# Tuning a nanobody against a Veillonellaceae phospholipase/carboxylesterase

The residue to get to know at this site is an arginine. It sits on a helix of the target, a phospholipase/carboxylesterase from Veillonellaceae, and offers the starting nanobody's CDR3 loop both hydrogen bonds and a salt bridge. All structures and binding effects here are computed, not measured.

Target sequence: MIEEKALYIDSIPCLVVVPTEDVRGVVIFYHGWSSCKELQSLRARIMASYGYAVIVPDALNHGQRGLIDYDDKQAYPLFWQAVLQSTQEAGALIAYGEAHWPEQKIFVAGHSMGGITALGVVAAQEKVCGAAALNGSGWWNESDRRFRAAWKIDRTSEWQTLLPHIDAADPYNRVEVLSNKSVLLLNGGADDVVDKAAQALYACKLKTAGADVQSVIYDGLGHFVTTNMMGDVVQWLNERIAATGR

Starting nanobody: EVQLLESGGGEVQPGGSLRLSCAASGFFPFFAAYSWYRQAPGKQREWVSIIFGSGSTYYAESVKGRFTISRDNAKNTLYLQMSSLRAEDTAVYYCARTNPDFSEGDESYVDYWGQGTLVTVKP

Structure prediction before any mutation:
């Protein structure tokens, strides 16, 4: 059985999706741009059916945290504000996970913006054991540059104020803290929204630093999630909670 | 706020072709994707095809090679070109605006639905 509850964790609106039997691990799952926590329910229930307690927060300016015009190119700085805010807020979600499941490992995961967020959180939070990013990127600066070039989005004064914060939190600039953590990078081979090339360069840097990194490219798959991708996330989680020497 | 209106449905012989149109009354969103769904009599609605803002297209296995999704940004219009039609393609076809945080085939990601247009492939 699986229970799903809406609640606030330190003022953050969340869904918490929990198996009623033994919990084997904790996953904080981050949603994509223009999405919300409720749209992650099936993804969370898949993981919960394999024994994972799943915490799904609303990002800044999403869901119960207010809505914006996600289609306005002028709103693009708010994308990075949401990513940075979620990275800063992860401590509250981790504390909740530790209070309710004190013996269990904590992982982060997400799709698109949520995958970008998850890779920032694993680099920022010592207590997070690993991250699974679906159609995300761990080189934030390069992905931002490629995205803006592809969509002809000019830099503004808001960009100049955000850029030092993006660079400071960028997982690409922090690979040394990941050497004892596990990272799963899942990307559609035909994804033209989040450029897989930046993620491939991040994967290479992680391997050079000695991190436990696994990359999967799904040939012909675009910017969306399949049941097979979620199955690969679950299999990866299962292997990491079973591994000796954790 | 987006309004979607399908047209171009009708009766066609097996092996025939139809082009469906979907007029969008709003702007084409930078991140949003547009899709076609269909519902055959007595069946659950199923995903057919999706086109992203980038122009990338994807198809359900049952229609690959026979259906082509496209968009005309100047006219705010989405198209579905259907060829080699079969009896099992008989359905009401719906235009939809899909959240870019999309899971394949999951209609919970649809933000706005059109009214639908009926396609009948004669026996």
């Amino acid at each position: 059985m699986i229970e799903e509850k809406a609640l606030y964790i330190d003022s953050i609106p969340c869904l918490v999706v929990v198996p009623t039997e033994d919990v084997r691990g904790v996953v904080i799952f981050y949603h994509g741009w223009s999405s919300c926590k409720e749209l992650q329910s099936l993804r969370a229930r898949i993981m919960a059916s394999y024994g994972y307690a799943v915490i799904v927060p609303d990002a800044l300016n999403h869901g119960q945290r207010g809505l914006i015009d996600y289609d306005d190119k002028q709103a693009y700085p708010l994308f990075w504000q949401a990513v940075l805010q979620s990275t800063q807020e992860a401590g509250a979600l981790i504390a909740y996970g530790e209070a309710h499941w004190p013996e269990q490992k904590i992982f982060v995961a997400g799709h698109s913006m949520g995958g970008i967020t998850a890779l920032g959180v694993v680099a920022a939070q010592e207590k997070v054991c690993g991250a699974a990013a679906l159609n995300g990127s761990g080189w934030w600066n390069e992905s931002d540059r490629r995205f803006r070039a592809a969509w002809k989005i000019d830099r503004t004064s808001e960009w100049q104020t955000l850029l030092p914060h993006i660079d400071a939190a960028d997982p690409y600039n922090r690979v040394e803290v990941l050497s004892n953590k596990s990272v799963l990078l899942l990307n559609g081979g035909a994804d033209d929204v989040v450029d897989k090339a930046a993620q491939a360069l991040y994967a290479c840097k992680l391997k050079t630093a000695g991190a436990d990194v696994q990359s999967v490219i799904y040939d012909g798959l675009g910017h969306f999630v399949t049941t097979n991708m979620m199955g690969d996330v679950v299999q990866w989680l299962n292997e990491r909670i079973a591994a000796t020497g954790r | 706020e987006v309004q979607l209106l399908e047209s171009g449905g009708g009766e066609v012989q097996p092996g025939g072709s139809l082009r469906l149109s979907c007029a969008a009354s709003g702007f084409f969103p930078f991140f949003a994707a547009y899709s076609w769904y269909r519902q055959a009599p007595g069946k659950q609605r199923e995903w057919v095809s999706i086109i992203f803002g980038s122009g990338s297209t994807y198809y359900a296995e049952s229609v690959k090679g026979r259906f082509t999704i496209s968009r005309d940004n100047a006219k705010n219009t989405l198209y579905l070109q259907m060829s080699s039609l079969r009896a099992e393609d008989t359905a009401v076809y719906y235009c939809a605006r899909t959240n870019p945080d999309f899971s394949e085939g999951d209609e919970s990601y649809v933000d706005y639905w059109g009214q639908g247009t009926l396609v009948t492939v004669k026996p």

Numbering is sequential along each chain, not by an antibody scheme. That arginine is target R43, paired with binder D101. Meanwhile, CDR1 covers target F147 and W151, and CDR2 lies against target D192 and F224.

Changed residues always belong to the binder, and their contact partners to the target. Each mutant is built on and compared with the reference, the best design so far.

## F28S and Y109F

F28 in CDR1 has no stable contact. Y109 in CDR3 rests on L39 and hydrogen-bonds to its backbone and to R43. With F28S and Y109F in place, predicted binding is far stronger, and this mutant becomes the reference.

S28 hydrogen-bonds to D71, as do the backbones of binder F31 and A32, while F109 lies against L39 and R43. Better anchoring of CDR1 is a plausible reason, though either change could contribute.

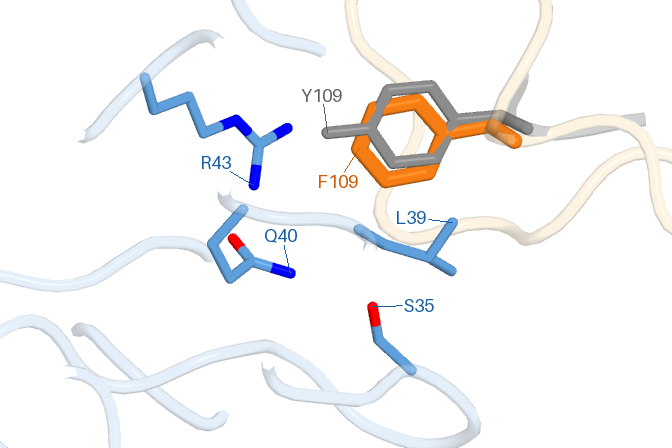
Y109F, with the old side chain gray, the new one orange, and target S35, L39, Q40 and R43 blue. Throughout, dashed lines are the polar contacts of just the one model drawn; a bond that most other predictions lack is treated as absent in the text.

## R97Y and D106F

In CDR3, R97 has already lost its starting salt bridge to D71, and D106 touches L42. So here's the deal with this mutant: it's predicted to bind far worse.

F106 reaches W33, Y76, F79 and F147, while Y97 finds no steady partner. The pose shifts and hydrogen bonds to target D71, S34 and H111 disappear, so the new aromatic packing may cost more than it returns.

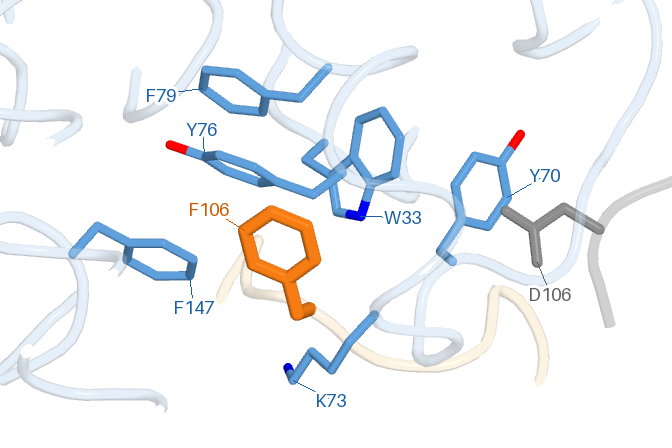
D106F near target W33, Y76, F79 and F147, with the old binder overlaid on the new pose.

## N99V and S103W

In CDR3, N99 hydrogen-bonds to S34 and touches S35, while S103 hydrogen-bonds to R43. This mutant binds far worse, going by the prediction.

W103 nestles among L42, I46, V225 and M230, but V99 only grazes S34 and L39. Added hydrophobic contact apparently cannot replace the lost hydrogen bonds.

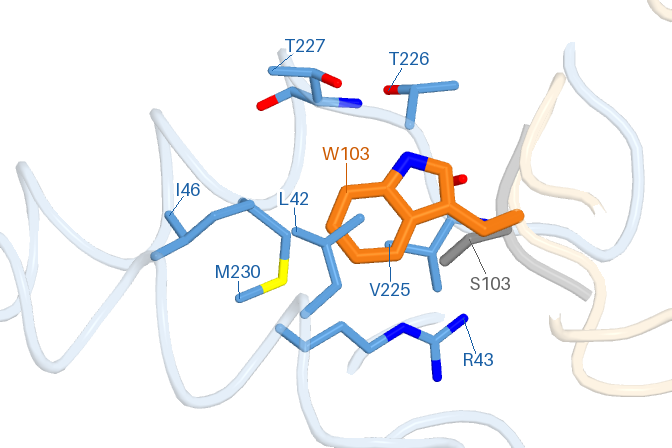
S103W among target L42, R43, I46, V225 and M230.

## G53L and R97Q

G53 in CDR2 just brushes W151, and R97 has no lasting contact. This mutant's modelled binding underperforms the reference.

L53 presses on W151 and Q97 skims D71, but binder F31 and A32 lose their backbone hydrogen bonds to D71. A loosened CDR1 may outweigh the extra packing.

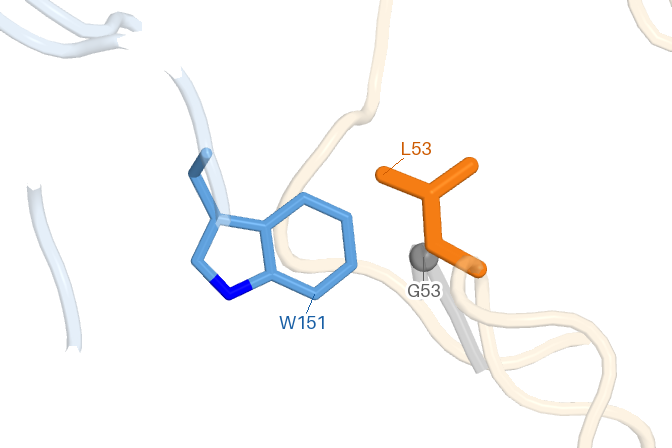
G53L beside target W151.

## S28F and F31G

Both CDR1 residues hydrogen-bond to D71, F31 through its backbone, and F31 also leans on F147. Were the binder to take on both changes, the expected result would be essentially unchanged binding. The reference stays.

F28 and G31 hardly reach D71, while binder Y58 gains a hydrogen bond to D192. The contacts don't readily explain this tolerance, which cautions against crediting S28 alone for the earlier gain.

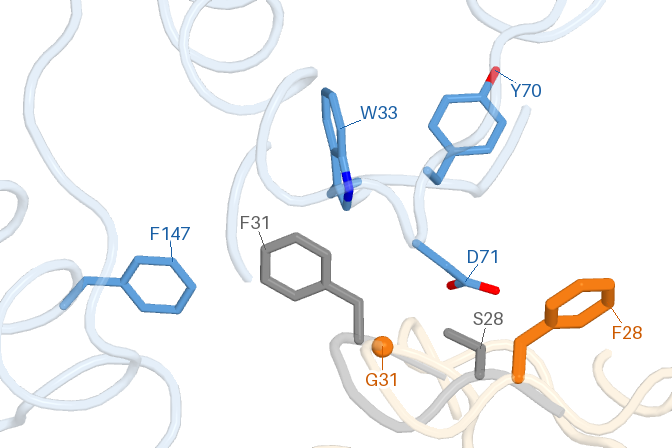
F31G and S28F near target W33, Y70, D71 and F147.

## A32Y and S54R

A32 in CDR1 hydrogen-bonds to D71 through its backbone. S54 in CDR2 touches W151 and hydrogen-bonds to D192. With both changes in place, computed binding is stronger, making this the new reference.

Y32 covers S34 and D71. R54 lies along A150 and W151 and hydrogen-bonds to the A150 backbone. The longer side chains may fill the interface better, though their contributions can't be separated.

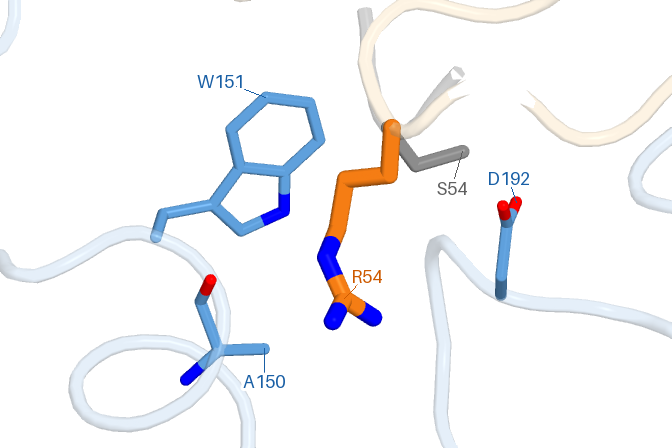
S54R with target A150, W151 and D192.

## F31K and Y58F

F31 now contacts W33, S34 and D71. Y58 in CDR2 sits on A190, G222 and F224 and hydrogen-bonds to the A190 backbone. Here's the deal with this pair: predicted binding is about the same, so neither is kept.

K31 forms a salt bridge with D69, perhaps offsetting packing lost by binder F30. F58 keeps the ring contacts, suggesting that the hydroxyl is dispensable.

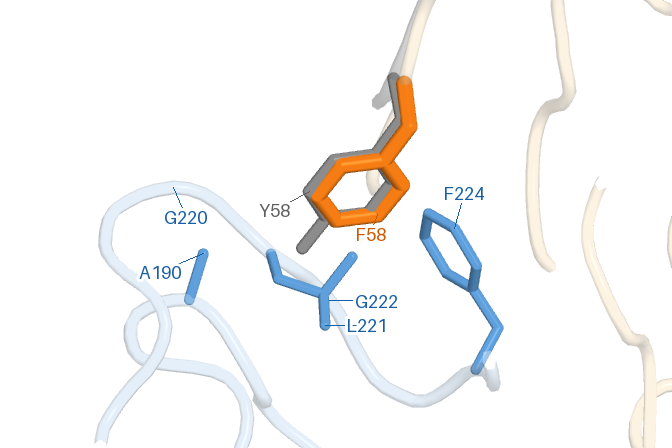
Y58F against target A190, G222 and F224.

## P100Q and D101N

In CDR3, P100 lightly touches S34, H111 and H223. D101, besides pairing with R43, hydrogen-bonds to G32, S35, Q40 and H111. This mutant binds far worse, according to the prediction.

Q100 meets V193. N101 stays in the pocket but loses the salt bridge and the bonds to S35 and Q40. Asparagine has nearly aspartate's shape, so the missing charge is the likely culprit, though losing proline's rigidity could also matter.

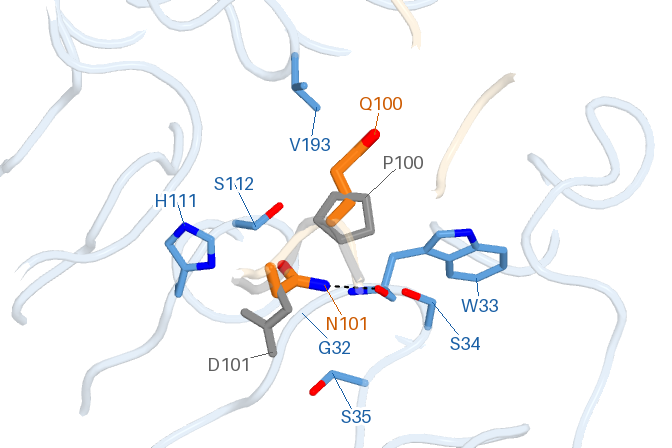
D101N and P100Q near target G32, S35, H111 and V193.

## F30L and S103R

F30 in CDR1 fits among D71, K73, F147, W151 and I153, and S103 hydrogen-bonds to R43. This mutant's predicted binding falls far short of the reference.

No reliable pose emerges, so there are no new contacts to interpret. Leucine might underfill the aromatic patch, or the new arginine might repel target R43.

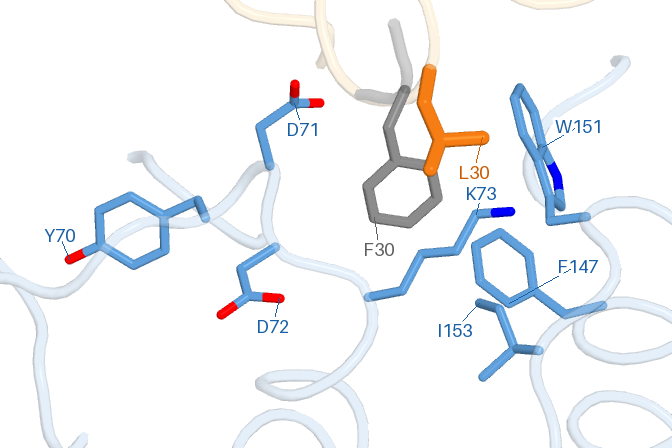
F30L with target K73, F147, W151 and I153.

## P29H and E104L

P29 in CDR1 only grazes D71. E104 in CDR3 rests on F224 and pairs backbone to backbone with V225. Were the binder to take on these changes, predicted binding would improve, so both are carried forward.

H29 brushes D71 and W151, L104 keeps the glutamate's contacts, and binder S56 gains a backbone hydrogen bond to D192. Leucine plausibly suits the nonpolar F224 surface better, although H29 may contribute.

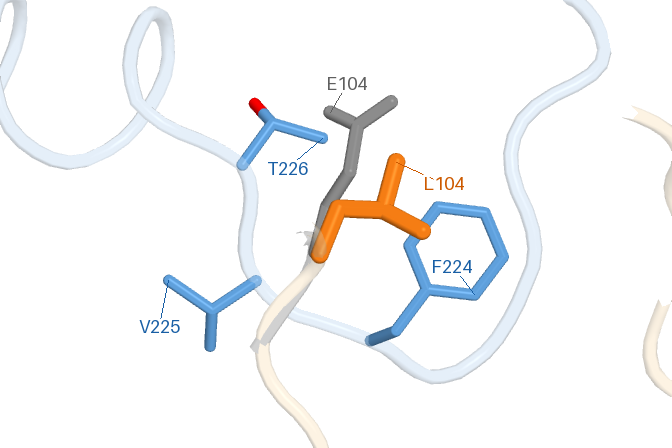
E104L beside target F224, V225 and T226.

## Y58E and F109W

Y58 spans A190, G222 and F224, while F109 lies on L39 and R43. With Y58E and F109W in place, modelled binding is weaker than for the reference.

W109 keeps the same partners, but E58 retains only F224. Since phenylalanine was tolerated at 58, losing the ring is the likelier problem.

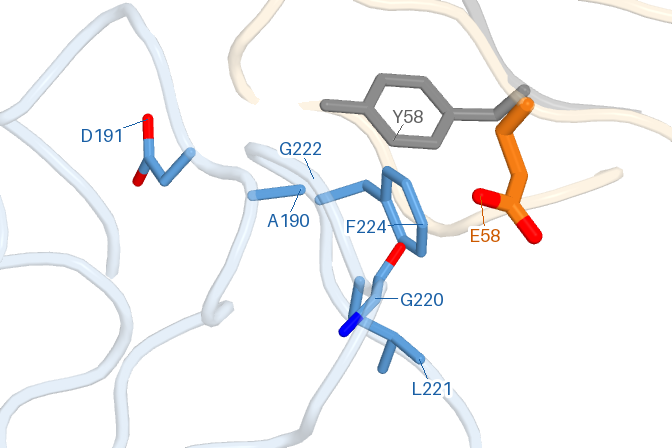
Y58E near target A190, G222 and F224.

## F30M and D101N

F30 occupies the patch around F147 and W151, and D101 the polar pocket by R43. The deal with this mutant is that it's predicted to bind far worse.

M30 keeps much of the packing but loses I153. N101 hydrogen-bonds to H111 and S112 yet lacks the salt bridge, again suggesting that neutral bonds are a poor substitute.

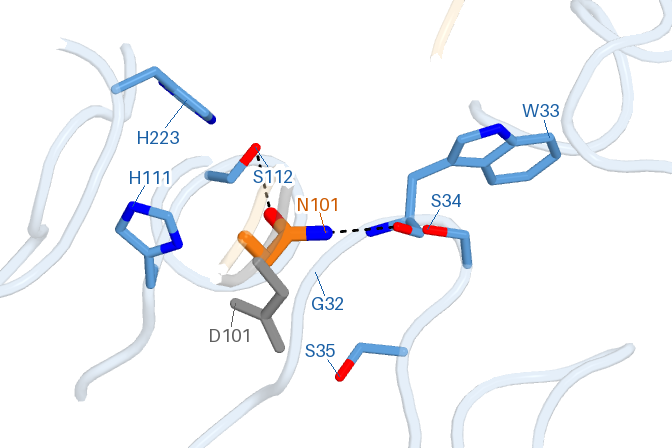
D101N among target G32, S35, H111 and S112.

## L104E and F109Y

These changes restore starting residues where L104 touches F224 and V225, and F109 touches L39 and R43. The mutant binds worse, by the prediction.

E104 adds contact with T226, and Y109 regains its hydrogen bonds. Burying these polar groups may cost more in lost hydration than their contacts repay.

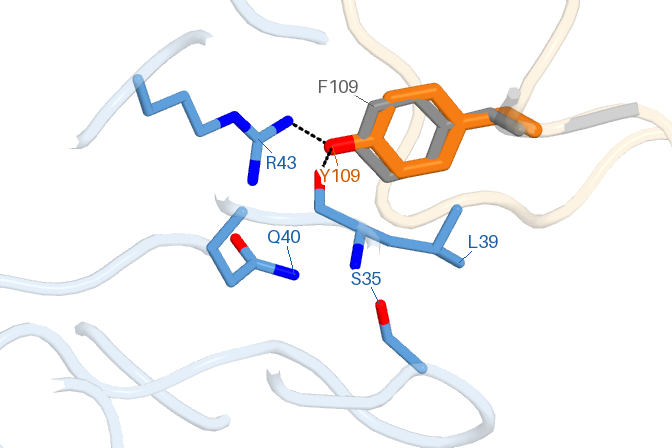
F109Y beside target L39, Q40 and R43.

## P100N and D101N

P100 sits loosely near S34, H111 and H223, while D101 holds its salt bridge to R43. This mutant's computed binding underperforms the reference by a wide margin.

N100 scarcely meets V193 and H223, and N101 again gives up the salt bridge. Every D101N mutant fares far worse, which implicates the charge, although that change is never tested alone.

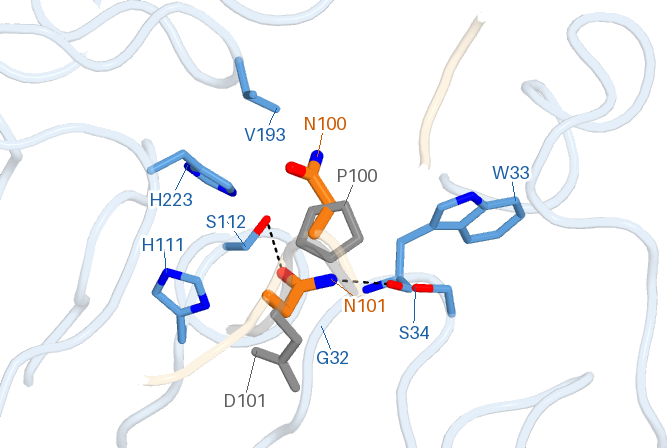
D101N and P100N near target G32, H111, V193 and H223.

## R54G and F102W

R54 lies against A150 and W151. F102 in CDR3 touches F224 and shares a backbone hydrogen bond with V225. Were the binder to adopt both changes, predicted binding would stay about level, so the reference stands.

W102 preserves those contacts, while G54 only skims W151 and D192. R54 therefore seems nonessential, unless the larger ring compensates.

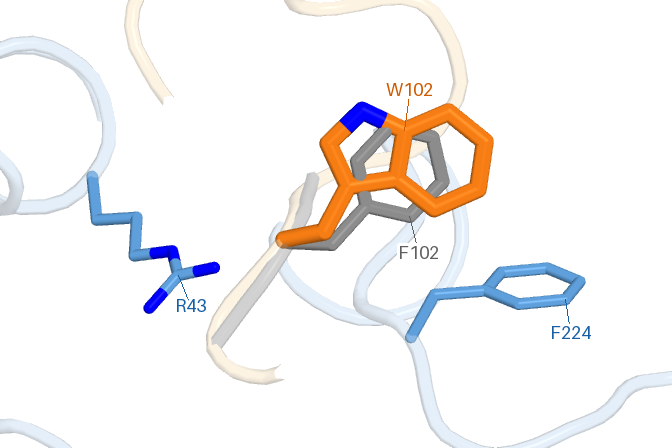
F102W with target R43 and F224.

## What this target wants

The best design carries F28S, P29H, A32Y, S54R, E104L and Y109F, and is predicted to bind far better than the start, with a confidently modelled interface.

Final sequence: EVQLLESGGGEVQPGGSLRLSCAASGFSHFFYAYSWYRQAPGKQREWVSIIFGRGSTYYAESVKGRFTISRDNAKNTLYLQMSSLRAEDTAVYYCARTNPDFSLGDESFVDYWGQGTLVTVKP

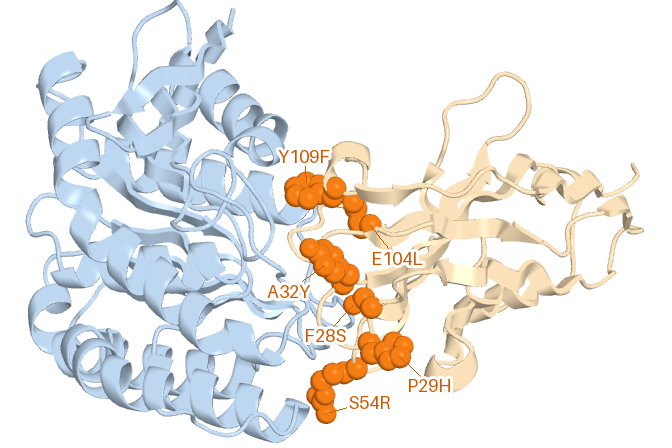
The final complex, with the target pale blue, the binder pale orange and side chains that differ from the start as orange spheres.

The predictions favor a polar center in CDR3: aspartate at 101 for the pocket by target R43, flanked by the small hydrogen-bonding N99 and S103. Around it they favor nonpolar side chains, with an aromatic at 102 and leucine at 104 against target F224, and phenylalanine at 109 against target L39.

In the other loops, the favored designs keep rings at binder positions 30 and 58, and Y32 beside target D71. Binder positions 31 and 54 look more forgiving.

Because the changes come in pairs, these assignments are inferences. Still, the predictions argue against neutralizing D101, putting glutamate at 58, or adding bulky CDR3 side chains at the expense of the central hydrogen bonds.